Target, a DUF4143 domain-containing protein from Actinomycetaceae: MSATTPIAPETVVEYLNTLQRLFLLEYQDAWAPHIRSRYAVRTSPKIHFVDPALAAAALGVGVDRLLNDLETAGQWFESWIVQHLRVFAEPLRGRVLHYRDKSGREADAVVVLPDGSWGAVEVKLGQRQVQAGKDSLLKFADTINIDKTGAPAFLAVVTANGPTMRMGDGVITFPISSLAP

Starting design, a 66-residue helical minibinder: QKSIELFYFLLYALFGKNSKAAREIVAEILKATDDPEISELYEKLKTASDEEFNEIFDKIVEIEEQ

Folding the sequences together gives this model.
């Protein structure tokens, strides 16, 4: 026998506040550049787990469950890259933002400097997805109004393992190797 | 063997066209290496044009591939 207890939004907020107070969550703000189209641009922040082992413990789930799914592994790797980009950006007083619009154009991370310079990153676990990452970056970059926002300093597909090389069309790929989770 | 330092170097180098601070960080990374070939690249970086920047980038990648 059980009584129906509403799942309260306050319970979700309490969990998120607890994780944030333990420094288990980081928020990635949205980037709102000048764009060439009228598509709505996402304005909400993206949420990342900083430490999957601590997040799993705080939520009462196993680390293996969080990391056994390829989609989950990709999301964890993306969060890891965002953290490293923040370390990279700190001496430059840069911000690490995300972009997505209603047409589905996106960048996992956009590094923006105080002088308006910017570069964008797509994150892919493996080499089979690198061409898709390049295509996604080029579609995203094409929508940016470069007369107002400026041309990107870089467009990069960052992988877990793989070569460092130019892919043509202004896109670079390189790995964040030796840093297995 | 690649490392987090190479990752940061490549990103800083790519920003270097648009950011004096990024160019300065690249110069510090190159100065700290013990490799004499890399040290010479440091001096060229200070005055590099966009084409010279690409040459320096290619050279560093080539050195790391060895």
């Amino acid at each position: 026998m059980s009584a129906t207890t509403p799942i309260a939004p306050e319970t979700v907020v309490e969990y998120l506040n607890t994780l944030q107070r333990l420094f288990l969550l980081e928020y990635q703000d949205a980037w709102a550049p000048h764009i060439r189209s009228r598509y709505a641009v996402r304005t909400s922040p993206k949420i990342h787990f900083v430490d999957p082992a601590l997040a799993a413990a705080a939520l009462g789930v196993g680390v293996d469950r969080l990391l056994n799914d390829l989609e989950t592994a990709g999301q964890w790797f993306e969060s890891w890259i965002v953290q490293h980009l923040r370390v990279f950006a700190e001496p430059l007083r840069g911000r690490v933002l995300h972009y997505r619009d209603k047409s589905g154009r996106e960048a996992d991370a956009v590094v923006v400097l105080p002088d308006g310079s910017w570069g964008a990153v797509e994150v892919k676990l493996g080499q089979r997805q690198v061409q898709a990452g390049k295509d996604s970056l080029l579609k995203f970059a094409d929508t940016i109004n470069i007369d107002k926002t400026g041309a990107p300093a870089f467009l990069a597909v960052v992988t877990a393992n793989g070569p460092t090389m130019r892919m043509g069309d202004g896109v670079i790929t390189f790995p964040i190797s030796s840093l297995a989770p | 063997q690649k490392s987090i330092e190479l990752f940061y170097f490549l990103l800083y180098a790519l920003f270097g066209k648009n950011s004096k601070a990024a160019r300065e960080i690249v110069a510090e990374i190159l100065k700290a290496t013990d490799d004499p070939e890399i040290s010479e690249l440091y001096e060229k970086l200070k005055t590099a044009s966009d084409e010279e920047f690409n040459e320096i980038f290619d050279k560093i990648v080539e050195i790391e591939e060895q």

The site combines a helical stretch of the target (H84, L85, V87, F88, P91, L92) with hydrophobic strand residues (V111, L113, F154, V158, I172, F174). Binder helix 1 lies across both, helix 2 covers target P91 and L92, and helix 4 meets target T164 and R166. Residues numbered above 66 always belong to the target. All structures and binding changes here are computed by a predictive model, not measured. Each mutant is compared with the parent sequence, meaning the best design so far.

Together, N18G, K31E and F57L are predicted to be unfavorable for binding. In the parent, N18 grazes target D115 and S117, K31 makes no stable contact, and F57 rests against R166 and I172. Glycine could loosen the end of helix 1, and leucine offers less surface than phenylalanine, but the mutant has no reliable pose from which to judge either idea.

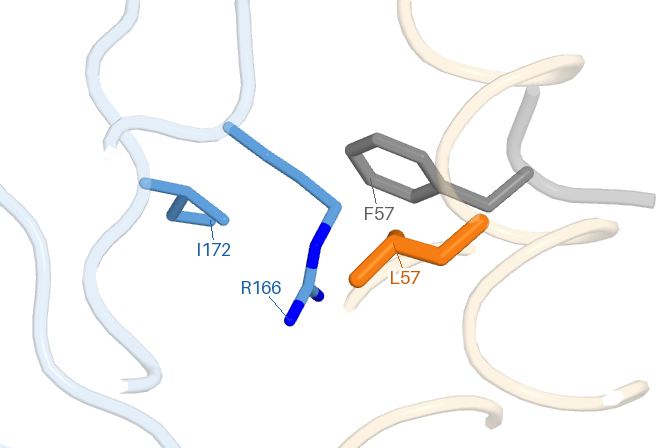
F57L beside target R166 and I172, with the old side chain gray, the new one orange and target residues blue. These views use one predicted model apiece and draw its polar contacts as dashes; the text follows the consensus of the predictions, so the two can differ.

Next to the parent sequence, the K2R, S19N, E65N mutant is predicted to bind better. Loop residue S19 only brushes target L113 and D115, whereas the longer asparagine packs against L113 and hydrogen bonds to D115. This is the likeliest source of the gain, since position 2 stays off the target and position 65 still just skims T164. All three substitutions are carried forward.

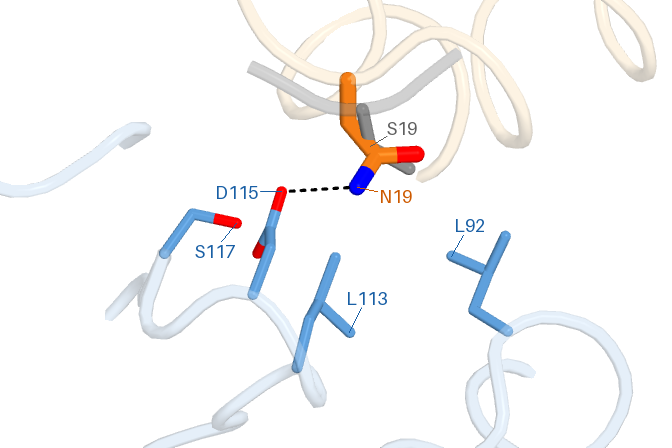
S19N near target L92, L113, D115 and S117.

S3A, F15W and N54I are expected to leave the binder far less able to bind, and the mutant cannot be placed with confidence. Parent S3 touches target S177, and N54 lightly meets R166. F15, on helix 1, fills a pocket lined by F88, V111, L113, S117, W118, A153 and F154. Tryptophan may be too large for it, though that substitution is not tested alone.

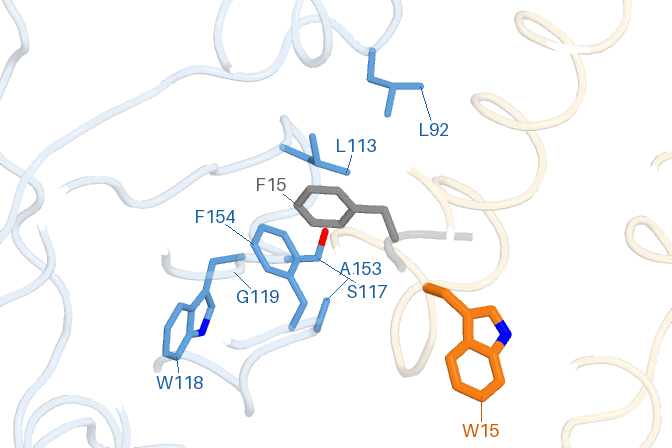
F15W among target L113, S117, W118, A153 and F154.

The binder next receives L14F, K17L and N19V. The predicted outcome is a steep decline, with no dependable pose. Parent L14 fits against target F154, I172 and F174, where a rigid ring might crowd its neighbors. K17 has no lasting contact, while valine at 19 cannot supply asparagine's hydrogen bond to D115.

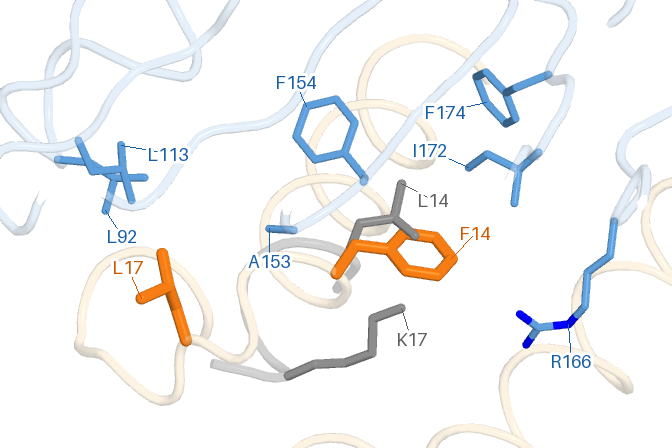
L14F and K17L near target L113, F154, I172 and F174.

If N54D and F57L are introduced, predicted binding stays about the same. Position 54 remains at the fringe of target R166 despite its new negative charge. Leucine at 57 loses I172 and only grazes R166, while N65 gains a hydrogen bond to the T164 backbone. The ring at 57 thus seems dispensable in this setting. The parent is retained.

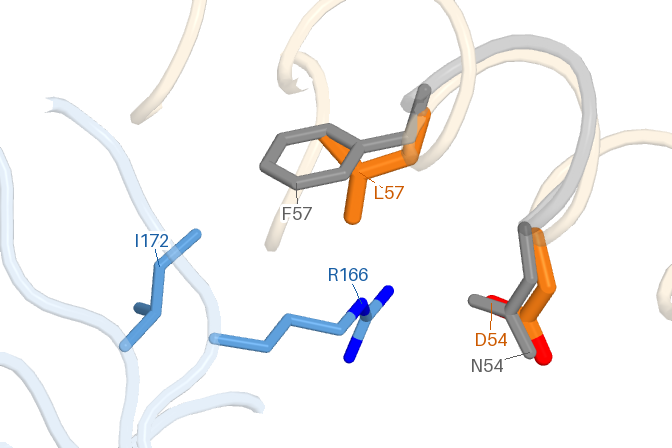
F57L and N54D beside target R166 and I172.

The modelled verdict on I4R with V26L is that binding holds steady. Arginine packs against target H84 as isoleucine does, plausibly through the hydrocarbon part of its side chain, and position 26 stays clear of the target. F7 picks up H84 and N65 bonds to the T164 backbone, but the parent is unchanged.

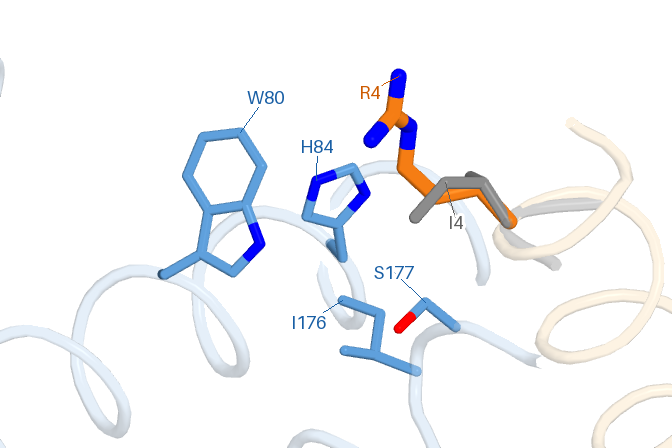
I4R near target W80, H84, I176 and S177.

F7M with I63V is predicted to be favorable for binding. Methionine on helix 1 keeps phenylalanine's contacts with target V158, F174 and I176 but gives up L85, and position 63 remains outside the interface. Binder L6 now reaches T164, and the N54 backbone hydrogen bonds to R166. A flexible side chain may let the helix settle more comfortably. This mutant becomes the parent.

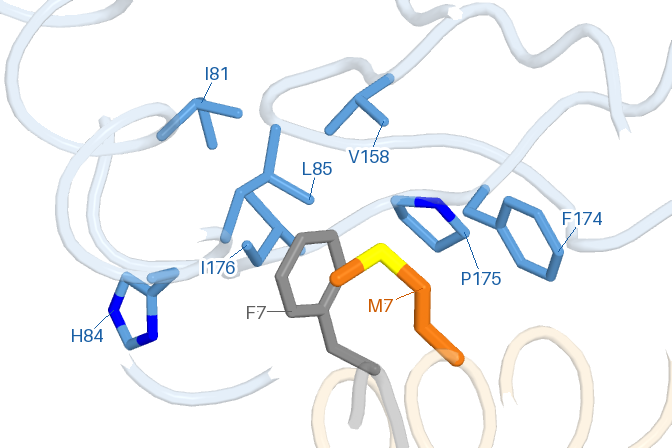
F7M among target L85, V158, F174 and I176.

Compared with that parent, the L6N, E24K, V61I mutant is predicted to bind worse. Asparagine at 6 abandons leucine's contact with target T164, isoleucine at 61 keeps valine's, and position 24 touches nothing consistently. The N54 backbone bond to R166 disappears as N65 forms one to the T164 backbone. These small exchanges do not identify a cause.

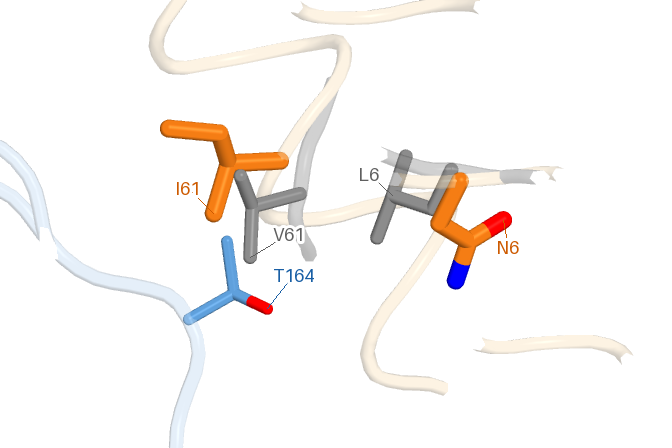
V61I and L6N beside target T164.

L6N, D35N and E64L are expected to leave the binder better able to bind. Position 6 again loses target T164, and the same exchange of hydrogen bonds occurs, so neither event alone explains the previous result. Positions 35 and 64 make no stable contact. Binder I4 gains packing on W80 and Y8 on H84, which hints at a better-seated helix 1. All three substitutions join the parent.

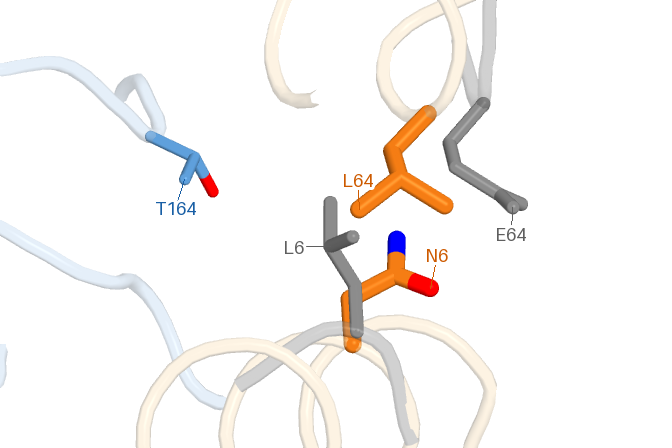
L6N and E64L with target T164.

Now S3L, N54K and V61I are made, and the computed outcome is a sharp decline without a trustworthy pose. Parent S3 sits against target P175 and I176 and hydrogen bonds to the S177 backbone, a snug polar role that leucine may fill poorly. Lysine at 54 would put a positive charge where asparagine packs against R166. V61I adds only a methyl group beside T164.

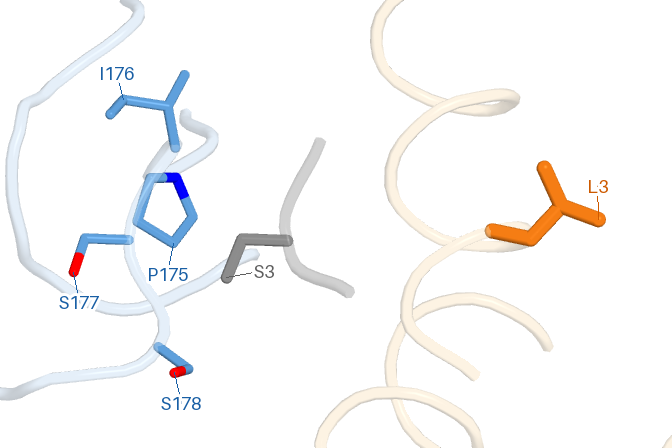
S3L, laid onto the parent's pose, near target P175, I176, S177 and S178.

If I4A, N18Q and A22V are introduced, binding is predicted to weaken greatly. I4 covers target W80, H84 and I176, but alanine scarcely reaches I176. Q18 trades a faint D115 contact for packing on A153 and hydrogen bonds to the A151 and P152 backbone, while position 22 keeps L92. Despite some new contacts, M7 loses V158, I25 loses P91, and Y8 loses its bond to the H84 backbone. Position 4 may need bulk to hold helix 1 in place.

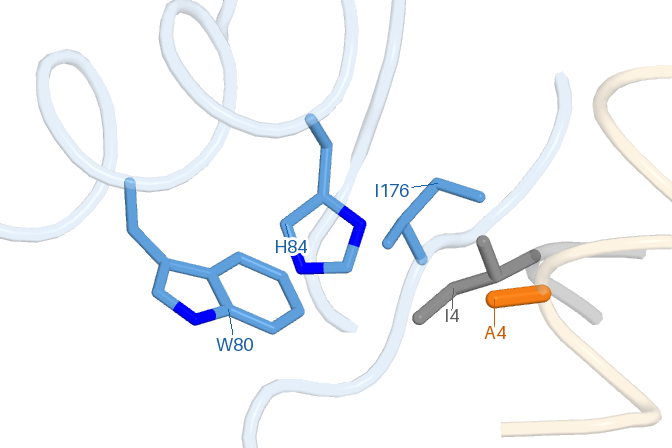
I4A near target W80, H84 and I176.

For E24K, I38L and V61I, the modelled verdict is improved binding. Isoleucine at 61 packs on target T164 as valine does, positions 24 and 38 lie away from the interface, and Y12 gains contact with P91. E24K and V61I also appear in an earlier, unfavorable mutant, so their value may depend on context, and the contacts explain little. This mutant becomes the parent.

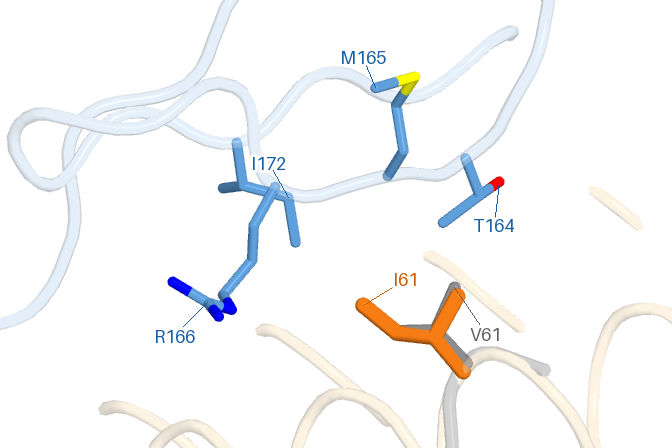
V61I beside target T164, M165, R166 and I172.

Y12F, E28K and K46A are predicted to be strongly unfavorable. Y12, on helix 1, packs against target F88, P91 and L92 and hydrogen bonds to the F88 backbone. Without the hydroxyl, the ring loses that bond and P91 and moves toward L85, A89, V111 and F154. The whole binder shifts, and Y8 loses its bond to the H84 backbone. Positions 28 and 46 make no stable target contact.

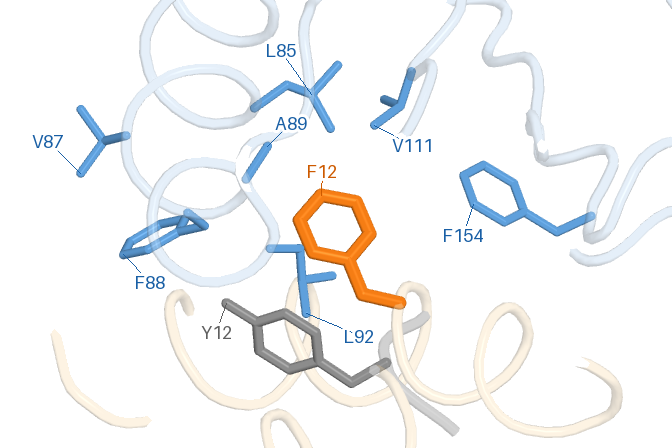
Y12F among target L85, F88, A89, L92, V111 and F154.

Against the parent, the Y12F, N18T, F57V mutant is predicted to bind far worse. F12 again lacks the hydrogen bond and turns toward target L85, A89 and V111, and Y8 again lets go of the H84 backbone. T18 loses the slight D115 contact, and the small V57 gives up I172 and most of its hold on R166. More hydrophobic contact at 12 does not appear to compensate.

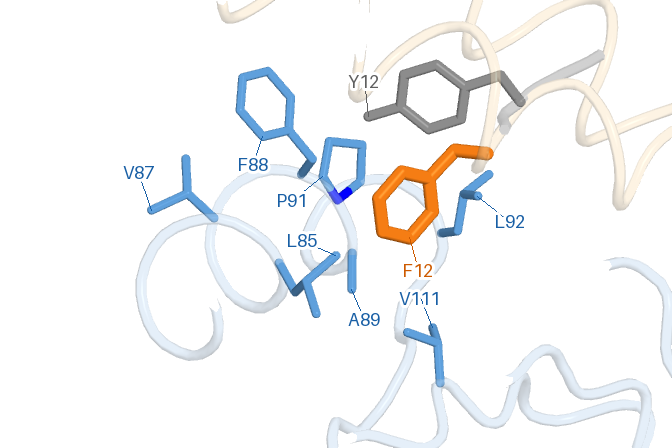
Y12F near target L85, F88, A89, L92 and V111.

Y12F, I25L and V26L are expected to leave the binder much less able to bind. Here F12 retains target F88, P91 and L92, L25 retains P91 and L92, and position 26 stays off the target. Contacts shift elsewhere, with S3 leaving I176 and N54 leaving R166, but the clear local loss is the bond to the F88 backbone. Three mutants sharing Y12F thus implicate the hydroxyl, though none isolates it.

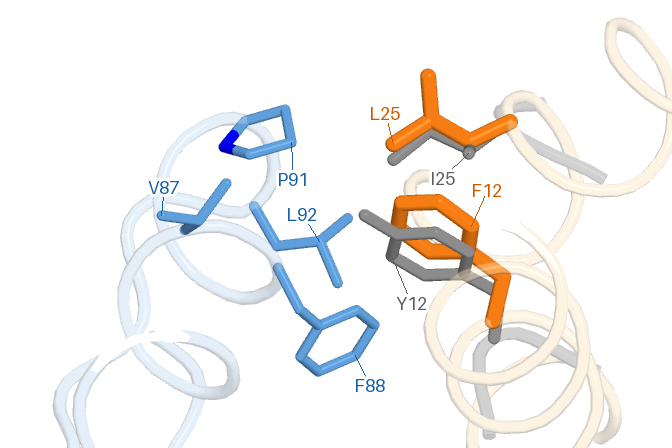
Y12F and I25L beside target V87, F88, P91 and L92.

The substitutions L14S, F15S and D58S are made, and the predicted outcome is a large decline, leaving no credible pose. Serine is too small and polar to replace L14 against target F154 or F15 in its hydrophobic pocket. Nor can it form D58's salt bridge to R166. Any of these losses could contribute.

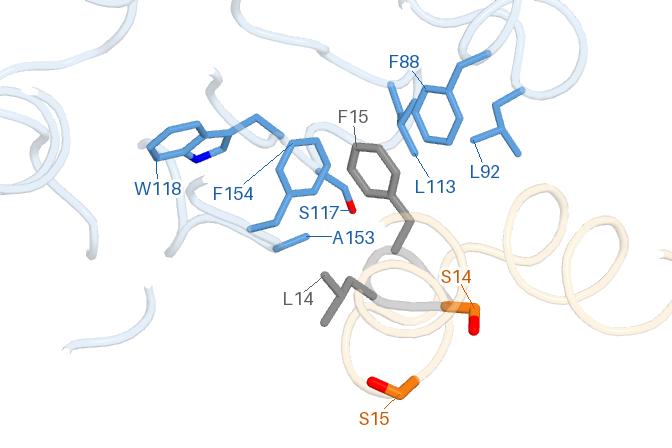
F15S and L14S, laid onto the parent's pose, near target F88, L113, W118 and F154.

If Y12Q, I25A and V26L are introduced, predicted binding falls sharply and the pose becomes uncertain. Glutamine can donate a hydrogen bond but lacks tyrosine's ring, and alanine shortens the helix 2 side chain that covers target P91 and L92. Together they probably leave that patch poorly covered. Position 26 has no target contact to lose.

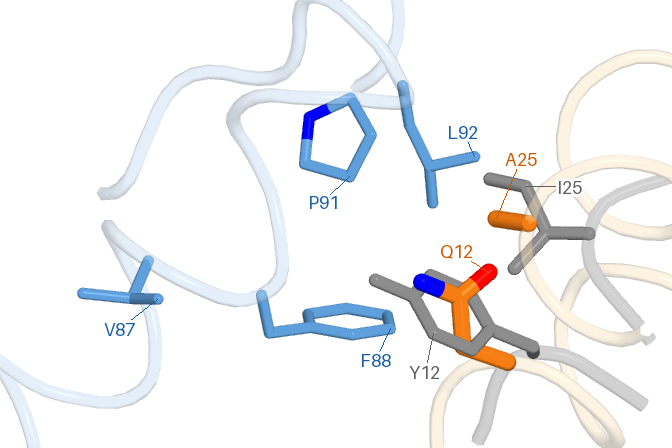
Y12Q and I25A beside target V87, F88, P91 and L92.

The computed verdict on I4E, M7F and N19S is much worsened binding. E4 exchanges isoleucine's packing on target H84 and I176 for hydrogen bonds. F7 regains L85, while S19 loses the D115 bond and only brushes L113. Y8 also loses its bond to the H84 backbone. Two of these substitutions reverse changes from favorable mutants, which fits a preference for M7 and N19, although I4E may share the blame.

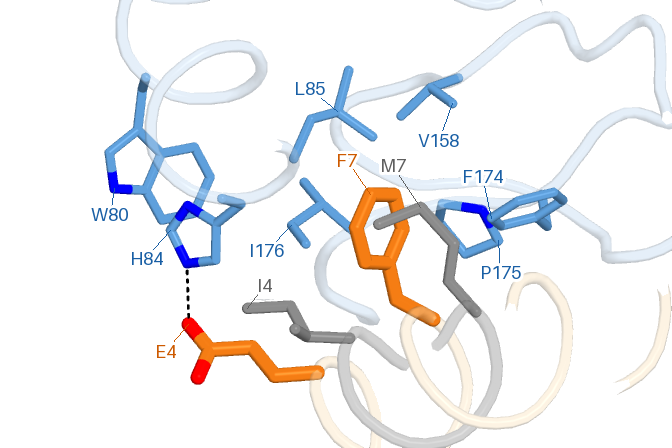
M7F and I4E among target H84, L85, V158, F174 and I176.

The best design is the standing parent, which carries K2R, L6N, F7M, S19N, E24K, D35N, I38L, V61I, I63V, E64L and E65N. It has a confidently modelled interface and is predicted to bind far better than the start.

Final sequence: QRSIENMYFLLYALFGKNNKAARKIVAEILKATDNPELSELYEKLKTASDEEFNEIFDKIIEVLNQ

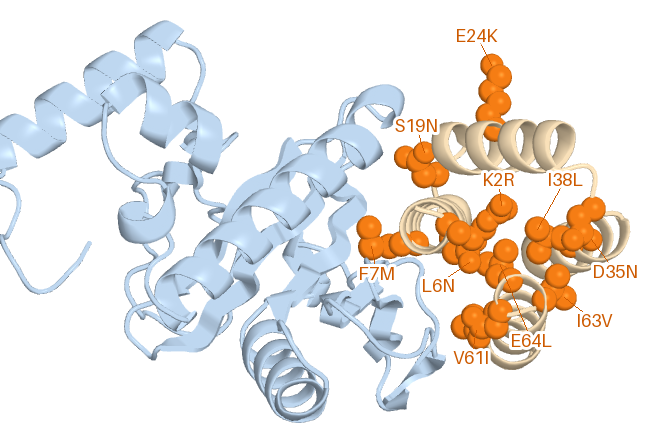
The final complex, with the target pale blue, the binder pale orange and side chains that differ from the start shown as orange spheres.

The predictions favor a binder whose helix 1 lays a hydrophobic face on this target: a sizeable side chain at 4 against H84, methionine at 7 against V158, F174 and I176, leucines at 10, 11 and 14 over F174 and F154, and phenylalanine at 15 in the pocket by L113 and W118. Polar groups appear to fix that face in position, with Y8 bonding to target H84, Y12 to the F88 backbone, S3 to the S177 backbone and N19 to D115. Binder A22 and I25 cover the patch at P91 and L92, while F57, D58 and I61 serve the edge at R166 and T164, where leucine at 57 also seems tolerated.

The predictions most consistently disfavor losing tyrosine at 12. More tentatively, because the substitutions come in groups, they argue against resizing 14 or 15, placing alanine or glutamate at 4, removing the amide at 19, putting a bulky residue at 3, or bringing a positive charge up to target R166.